# Fitting a helical minibinder to a DUF4440 protein

The target was a DUF4440 domain-containing protein from Erythrobacteraceae: MADIQDRIEVLENRLMRAWLHQSAGEIRNLVQADCLMMFGTAPPVLLDRPSFIAGLERGLRCDAFRFHEVTARAYGKTAWFTGHAELDLAIGARRWTGNFLITDMWRKGTVRRRWKLAERSIAMAENNSQLSDAILALQLWR

The starting design was a 79-residue minibinder: MNDFDMTFEELYEIYQKLVYILMFLFRLLDEVEDNGDDDDDAEKIIEILEELIEFLQKFIRFLFKILKREYKRQYEEEQ

Here is the predicted structure of the unmutated complex.
């Protein structure tokens, strides 16, 4: 139990650092190709992995992050994480700083036996339609 | 045409609540395991919690697939 929580927390920090350093390669290493990321804005908006990675070049940044009140548990080849995170997000010149709830599902591969992010939800404590619109603009299929 | 007669936003709110319930069940399982060593009643509670956790994990993953489908459907209708 303690070993898996520590491992998932390490992965969560690596993922947020990959975002912070805008490292597309590290994102691809940590995130499943078909991963969907839900942003719990008003209204909620989805990004797929290609949209998120392309967004890094279009100014989708996380300039700071700090997790607190984190929990991670594994059951079989699935691991769940929840954590409160203070994030400093930006899309171009617009910024959103505050408390977010991150809920992630990780799955362990059968061949390489590596954990990769399969589902992510990032919810704001406050409604923010400007953030919703900015994320929506990053969708490649639009 | 909406299988659940619910909006994407409503389904997403349910998804978030269910994940919180799952994490609560995990914390409860930890508490029972930490405080219930050598207790027959604690062993029964652990079995029930493990069954609930397994079911809830499967249901949340099913619900996520529905969320993906509903979001894609709304996009196609906007075209």
């Amino acid at each position: 139990m303690a070993d898996i929580q520590d491992r998932i927390e390490v992965l969560e920090n690596r993922l947020m650092r990959a975002w912070l350093h805008q490292s597309a390669g590290e994102i691809r290493n940590l995130v499943q190709a078909d991963c969907l990321m839900m942003f719990g804005t008003a209204p909620p908006v989805l990004l797929d992995r290609p949209s998120f990675i392309a967004g890094l070049e279009r100014g989708l940044r996380c300039d700071a992050f700090r997790f607190h009140e984190v929990t991670a548990r594994a059951y079989g080849k699935t691991a769940w994480f929840t954590g409160h995170a203070e994030l400093d997000l930006a899309i171009g010149a617009r910024r959103w700083t505050g408390n977010f709830l991150i809920t992630d599902m990780w799955r362990k591969g059968t061949v390489r036996r590596r954990w990769k992010l399969a589902e992510r939800s990032i919810a704001m404590a406050e409604n923010n339609s400007q953030l919703s619109d900015a994320i929506l603009a990053l969708q490649l299929w639009r | 045409m909406n299988d659940f007669d619910m909006t994407f936003e409503e389904l997403y709110e349910i998804y978030q609540k269910l994940v919180y319930i799952l994490m609560f069940l995990f914390r409860l399982l930890d508490e029972v395991e930490d405080n219930g060593d050598d207790d027959d009643d604690a062993e029964k509670i652990i079995e029930i919690l493990e069954e609930l956790i397994e079911f809830l994990q499967k249901f949340i993953r099913f619900l996520f697939k529905i969320l993906k489908r509903e979001y894609k459907r709304q996009y196609e209708e906007e075209q």

The site lay mostly on the target's β-strands. It offered hydrophobic surface at Leu36, Met38, Trp80 and Leu101, along with charges at Glu69, Arg73, Arg107 and Glu119. Two binder helices lay across it, also reaching the target's loops at Pro44 and Trp141.

Each step made one or two swaps in the baseline, the best design up to that point. All structures and outcomes were computed by a predictive model, and none was measured in an assay.

## Step 1. F26H

Introducing F26H into the binder decreased its predicted affinity. Phe26, on helix 1, had rested against the target's Arg73 and Trp80. Histidine kept Arg73, touched Thr71 and hydrogen-bonded to the target's Tyr75, but left Trp80. The new polar contact probably did not repay the loss of nonpolar packing, and the swap was dropped.

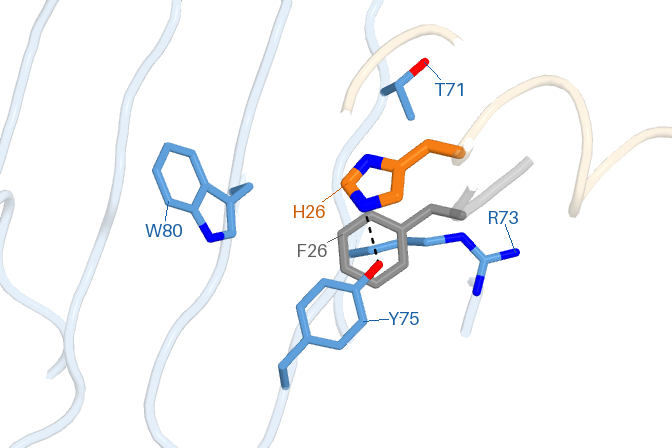
F26H is shown with the old side chain in gray, the new one in orange, and target residues Thr71, Arg73, Tyr75 and Trp80 in blue. Only one of the repeated predictions is pictured each time, with dashes for its possible hydrogen bonds; the description keeps to bonds found in a majority of the models.

## Step 2. Q57L

Swapped into the baseline, Q57L boosted predicted binding. Gln57, on helix 2, had lain against the target's Tyr75 and Trp80 and hydrogen-bonded to the latter. Leucine gave up that bond but kept both rings, suggesting that this aromatic patch gained more from hydrophobic cover than from a polar partner. Q57L was carried forward.

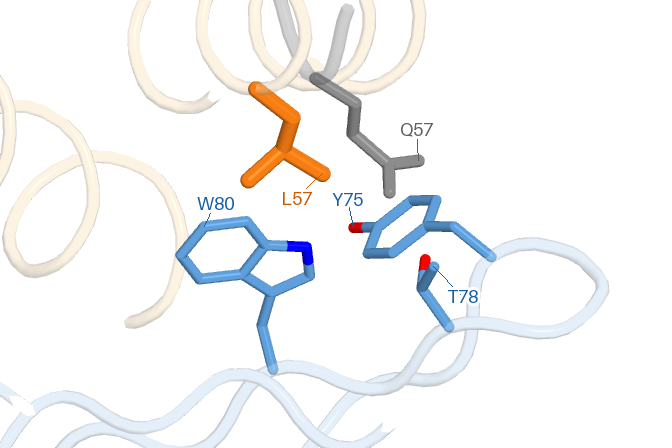
Q57L is shown beside target residues Tyr75, Thr78 and Trp80.

## Step 3. E9R and F26Y

In the E9R and F26Y variant, modelled binding was far weaker than in the baseline. Binder Glu9 had only grazed the target's Pro43 and Pro44, whereas Phe26 had nestled among its Thr71, Arg73, Tyr75, Trp80 and Thr82. An added hydroxyl may have been hard to accommodate there, but the variant could not be placed reliably, and neither swap was isolated. Both were dropped.

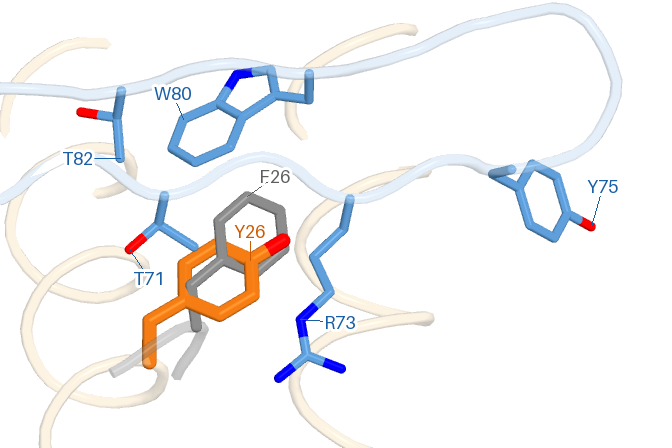
F26Y is shown among target residues Thr71, Arg73, Tyr75, Trp80 and Thr82.

## Step 4. R27H and L29D

With R27H and L29D swapped in, the design ended up a far weaker predicted binder and was discarded. On helix 1, Arg27 had formed a salt bridge with the target's Glu69, and Leu29 had leaned on its Arg73. No dependable arrangement of the complex emerged. Histidine may have broken the bridge, while aspartate, a poor helix former, may have unsettled the binder itself.

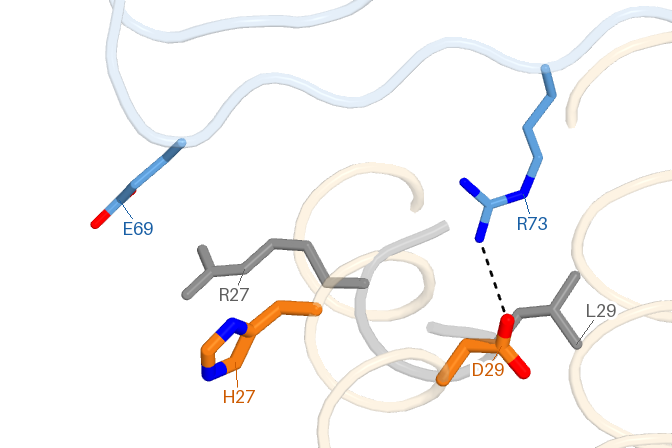
R27H and L29D are shown with target residues Glu69 and Arg73.

## Step 5. R27N and F64M

The R27N and F64M pair was predicted to be affinity-reducing. Binder Asn27 lost the bridge to the target's Glu69. On helix 2, Phe64 had spanned the target's Leu36, Met38 and Glu119, but methionine retained only Glu119, losing both hydrophobic partners. Either loss could have mattered, and the baseline stood.

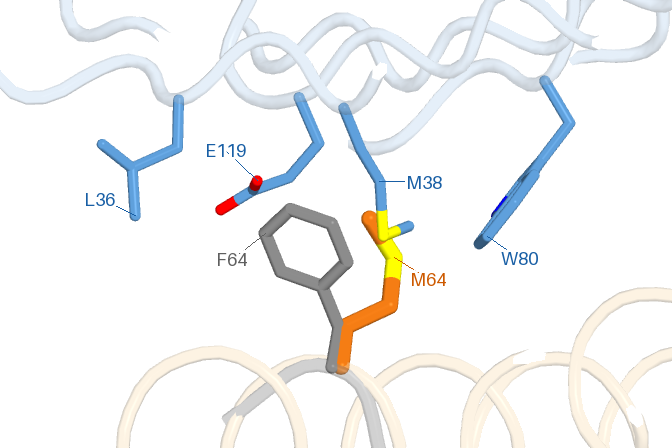
F64M is shown near target residues Leu36, Met38, Trp80 and Glu119.

## Step 6. L57I and R61N

Introducing L57I and R61N greatly decreased predicted affinity. The binder's β-branched Ile57 kept the target's Tyr75 but lost Trp80. One turn along, Asn61 replaced a like-charge approach to the target's Arg107 with a hydrogen bond, yet no longer reached Trp80 or Met105. Both swaps thus withdrew packing from the same tryptophan, a plausible cause of the decline. Neither was kept.

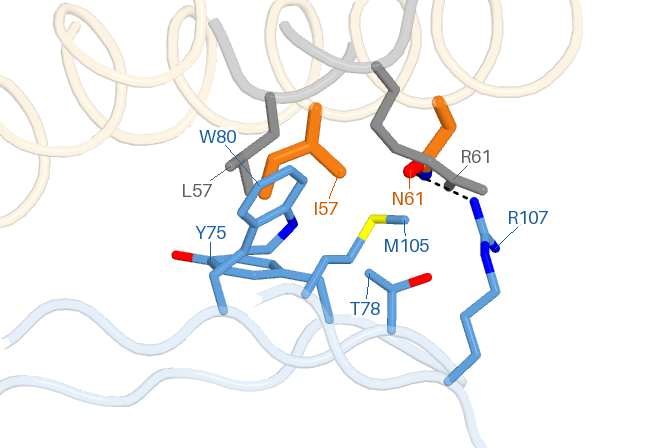
L57I and R61N are shown with target residues Tyr75, Trp80, Met105 and Arg107.

## Step 7. F64K

Swapped into the baseline, F64K severely impaired predicted binding and was rejected. The model found no convincing placement for the variant. Since binder Phe64 had covered the target's Leu36 and Met38, a charged amine was probably a poor substitute for its ring, even with the target's Glu119 nearby.

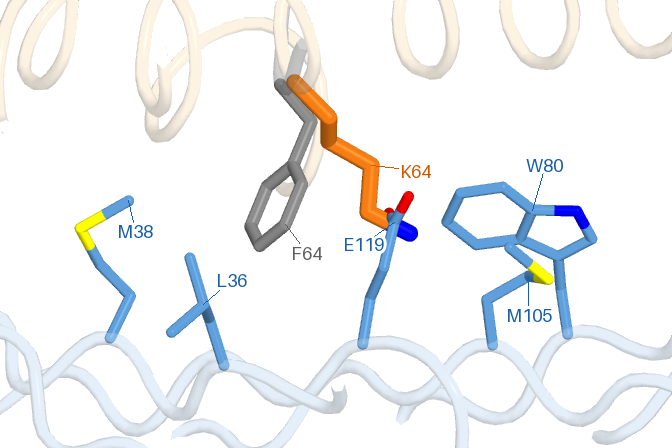
F64K is laid onto the earlier design's pose beside target residues Leu36, Met38, Trp80, Met105 and Glu119.

## Step 8. F24I and E54Q

In the F24I and E54Q variant, predicted binding was stronger than in the baseline. Binder position 24, on helix 1, had no lasting target contact with either side chain. On helix 2, Gln54 lay against the target's Tyr75 as glutamate had. Removing a charge beside that ring may have helped, as may altered packing within the binder, but the contacts gave no clear explanation. Both swaps were carried forward.

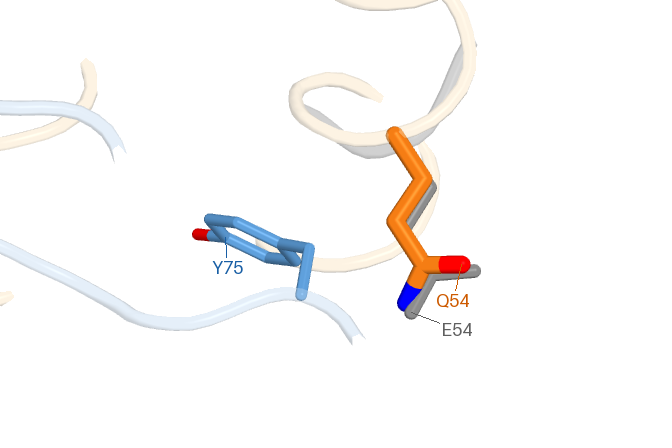
E54Q is shown beside the target's Tyr75.

## Step 9. Y75W

With Y75W swapped in, the design was predicted to bind much like the baseline. The binder's own Tyr75, late in helix 2, had touched the target's Trp141 and Arg142 and hydrogen-bonded to the Trp141 backbone. Tryptophan kept only the packing against Trp141, its larger ring perhaps offsetting the losses. Tyrosine stayed.

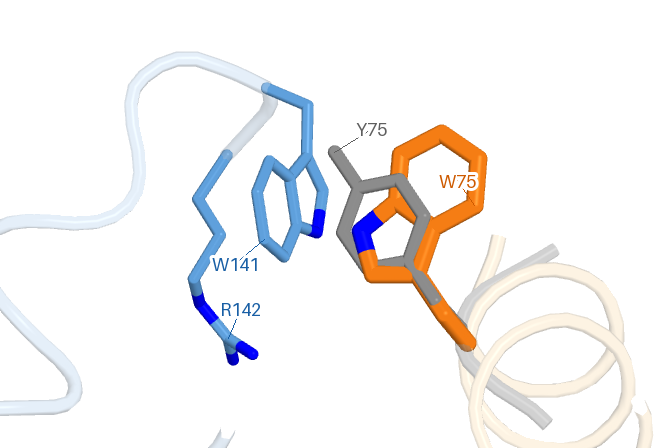
Y75W is shown with target residues Trp141 and Arg142.

## Step 10. F26K and F64P

The F26K and F64P pair was predicted to be strongly affinity-reducing and was discarded. Of their former target partners, binder Lys26 kept only Thr71, and Pro64 only Glu119. Two hydrophobic patches were thus uncovered at once. Proline, which lacks a backbone amide hydrogen, probably also disturbed helix 2.

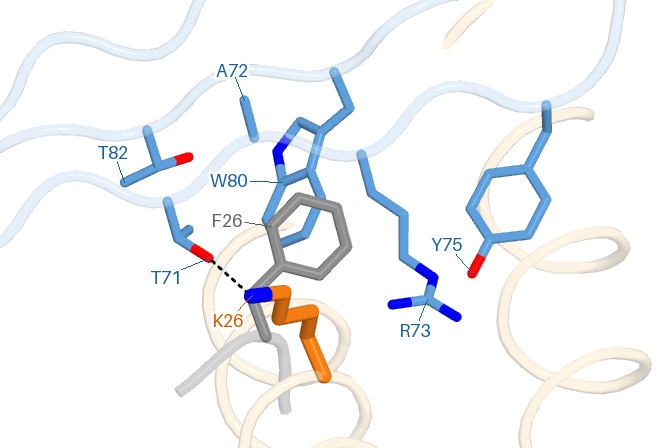
F26K is shown among target residues Thr71, Arg73, Tyr75, Trp80 and Thr82.

## Step 11. M23H and F26M

Introducing M23H and F26M increased predicted affinity. On helix 1, Met23 had touched the target's Thr82 and Leu101. Histidine kept both, added Glu69, Gly83 and His84, and hydrogen-bonded to Thr82, so its polar ring seemed suited to this partly polar patch. Binder Met26 left the target's Tyr75 and Trp80 but lay along Thr71, Ala72, Arg73 and Thr82. Nearby, binder Arg27 traded its salt bridge for a hydrogen bond to the target's Val70 backbone. The credit could not be divided, and both swaps entered the baseline.

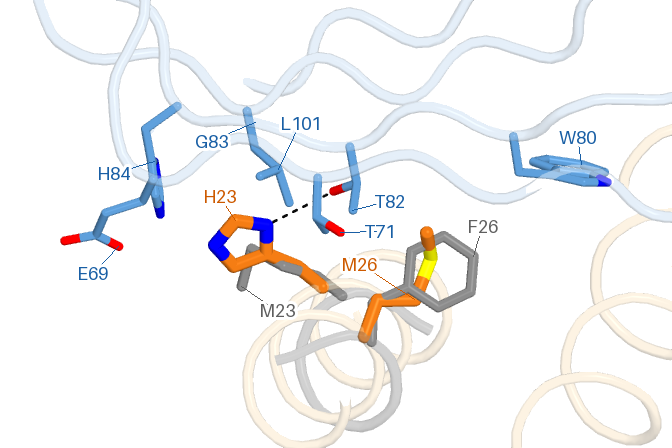
M23H and F26M are shown with target residues Glu69, Thr71, Trp80, Thr82, His84 and Leu101.

## Step 12. E50D

Swapped into the baseline, E50D scarcely altered predicted binding and was not adopted. The shorter acid on helix 2 preserved the salt bridge to the target's Arg73 and added a hydrogen bond to its Tyr75. Binder Asp30 meanwhile lost its own bridge to Arg73, so gains and losses may have cancelled.

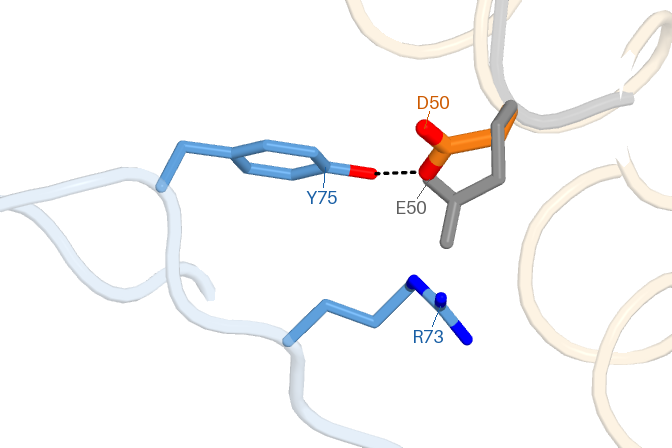
E50D is shown beside target residues Arg73 and Tyr75.

## Step 13. E9Q and Q16L

In the E9Q and Q16L variant, modelled binding was about as strong as in the baseline. Binder Glu9 had rested on the target's Pro43, while glutamine merely brushed Pro43 and Pro44. Binder position 16 skimmed the target's Ala123 before and after. Both helix 1 positions appeared peripheral, and neither swap was kept.

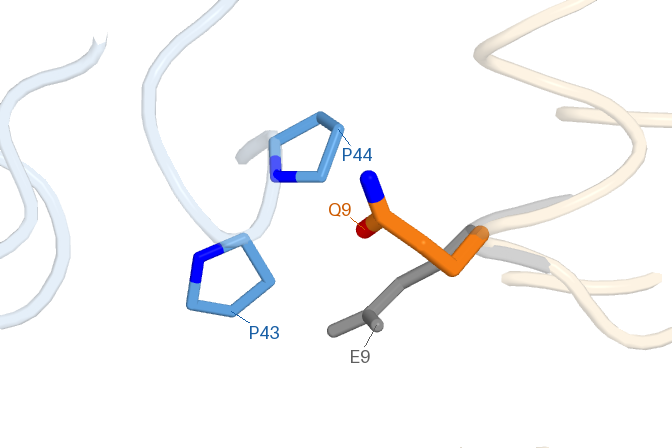
E9Q is shown near target residues Pro43 and Pro44.

## Step 14. L22R and Y71A

With L22R and Y71A swapped in, the design ended up a far weaker predicted binder, and its position on the target was uncertain. Tyr71, on helix 2, had contacted the target's Val45, Leu46, Gln139 and Trp141 and hydrogen-bonded to Gln139, a reach that alanine lacks. Leu22, on helix 1, had only lightly met the target's Trp80 and Thr103, but arginine may have forced a charge into a sheltered space. Either could have been responsible, and both were dropped.

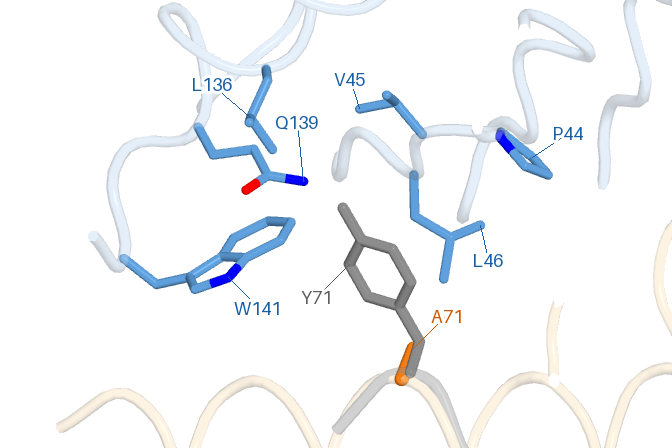
Y71A is laid onto the earlier design's pose beside target residues Val45, Leu46, Gln139 and Trp141.

## Step 15. L57N

L57N was predicted to be affinity-reducing. Binder Asn57 touched and hydrogen-bonded to the target's Trp80 but lost its Tyr75. As with the original glutamine, an amide bonded to the tryptophan fared worse than leucine, supporting the inference that nonpolar contact with both rings mattered more. Leucine stayed.

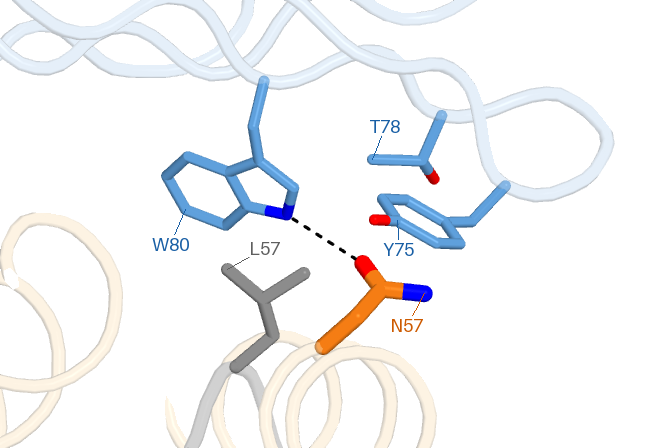
L57N is shown beside target residues Tyr75, Thr78 and Trp80.

## Step 16. E9L and H23S

Introducing E9L and H23S greatly decreased predicted affinity. Binder Leu9 shifted its contact from the target's Pro43 to Pro44. Binder Ser23 still touched the target's Thr82 and Leu101, but lost Glu69, Gly83, His84 and the hydrogen bond. Shrinking position 23 seemed the likelier cause, although it was not tested alone. The baseline stood.

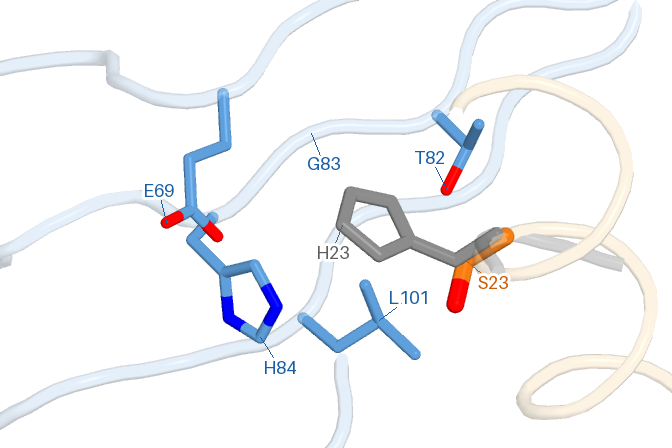
H23S is shown among target residues Glu69, Thr82, Gly83, His84 and Leu101.

## Step 17. E9W and Y15D

Swapped into the baseline, E9W and Y15D impaired predicted binding. Binder Trp9 covered the target's Pro43 and Pro44. Further along helix 1, Asp15 lost tyrosine's contact with the target's Ser121, and its charge may have been unwelcome near the target's Glu119. Binder Phe8 and Phe64 also lost the target's Met38 and Leu36, respectively. Neither swap could be singled out, and both were dropped.

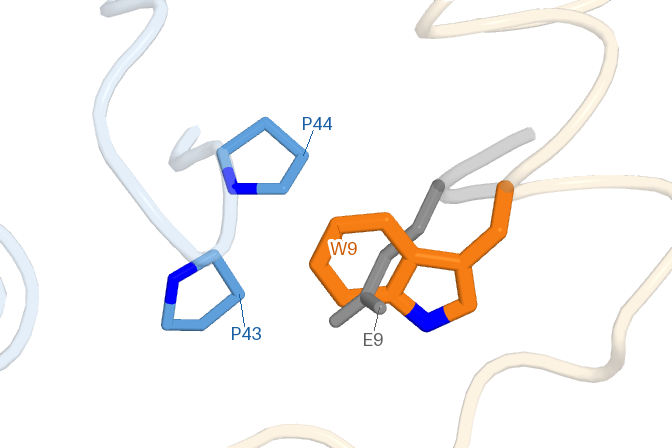
E9W is shown with target residues Pro43 and Pro44.

## Step 18. Y75W

In the Y75W variant of the newer baseline, predicted binding was about as strong as before. This time binder Trp75 reproduced tyrosine's contacts with the target's Trp141 and Arg142, including the backbone hydrogen bond. Either ring apparently served, and tyrosine was retained.

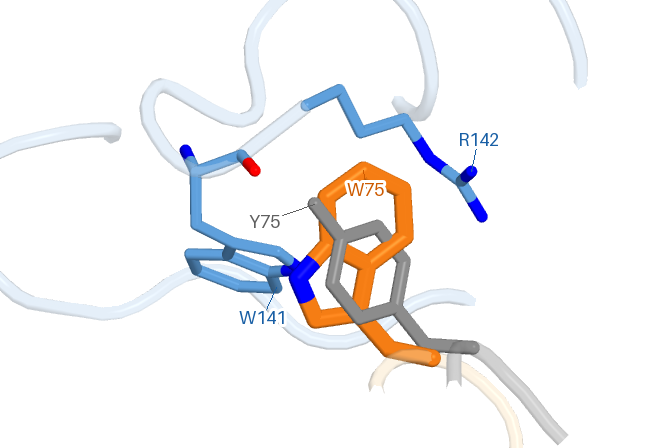
Y75W is shown beside target residues Trp141 and Arg142.

## Step 19. R27L and R61K

With R27L and R61K swapped in, the design was predicted to bind much like the baseline. Binder Leu27 stayed against the target's Glu69 and Thr71 without the bond to Val70. Binder Lys61 stayed against the target's Trp80 and Met105, losing both a salt bridge to Glu119 and the like-charge approach to Arg107. Hydrocarbon packing may therefore have mattered more than the arginine tips. Neither swap was adopted.

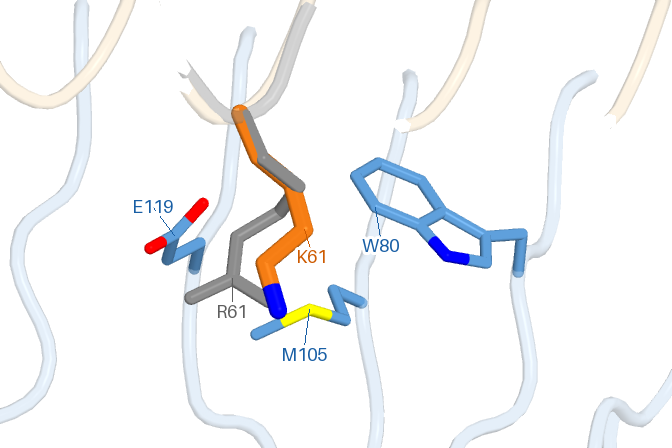
R61K is shown with target residues Trp80, Met105 and Glu119.

## The resulting design

The best design carried M23H, F24I, F26M, E54Q and Q57L. It was predicted to bind far better than the starting design, with a confidently modelled interface.

Its sequence was: MNDFDMTFEELYEIYQKLVYILHILMRLLDEVEDNGDDDDDAEKIIEILEELIQFLLKFIRFLFKILKREYKRQYEEEQ

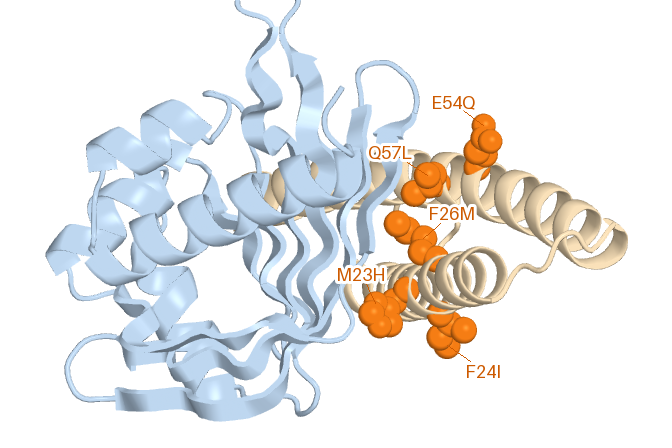
The whole final complex is shown with the target in pale blue, the binder in pale orange, and side chains that differ from the start as orange spheres.

## What the target wants from a binder

On binder helix 2, the predictions favored leucine at 57 against the target's Tyr75 and Trp80, and phenylalanine at 64 over its Leu36 and Met38. Single swaps supported both choices. Paired swaps suggested a long side chain at binder position 61, either arginine or lysine, and tyrosine at 71. Binder position 75 accepted tyrosine or tryptophan.

On helix 1, the predictions favored histidine at 23, facing the target's Thr82 and His84, together with nonpolar methionine at 26. The binder's Asp30, Glu33 and Glu50 supplied acidic partners for the target's Arg73, while binder positions 9, 16 and 27 tolerated some change.

The predictions disfavored charge or proline at binder position 64, polar replacements at 26 and 57, and pairs of swaps that shrank 23 or 71 or put charges at 15, 22 or 29. Around the target's Trp80 in particular, they favored hydrophobic packing over new hydrogen bonds.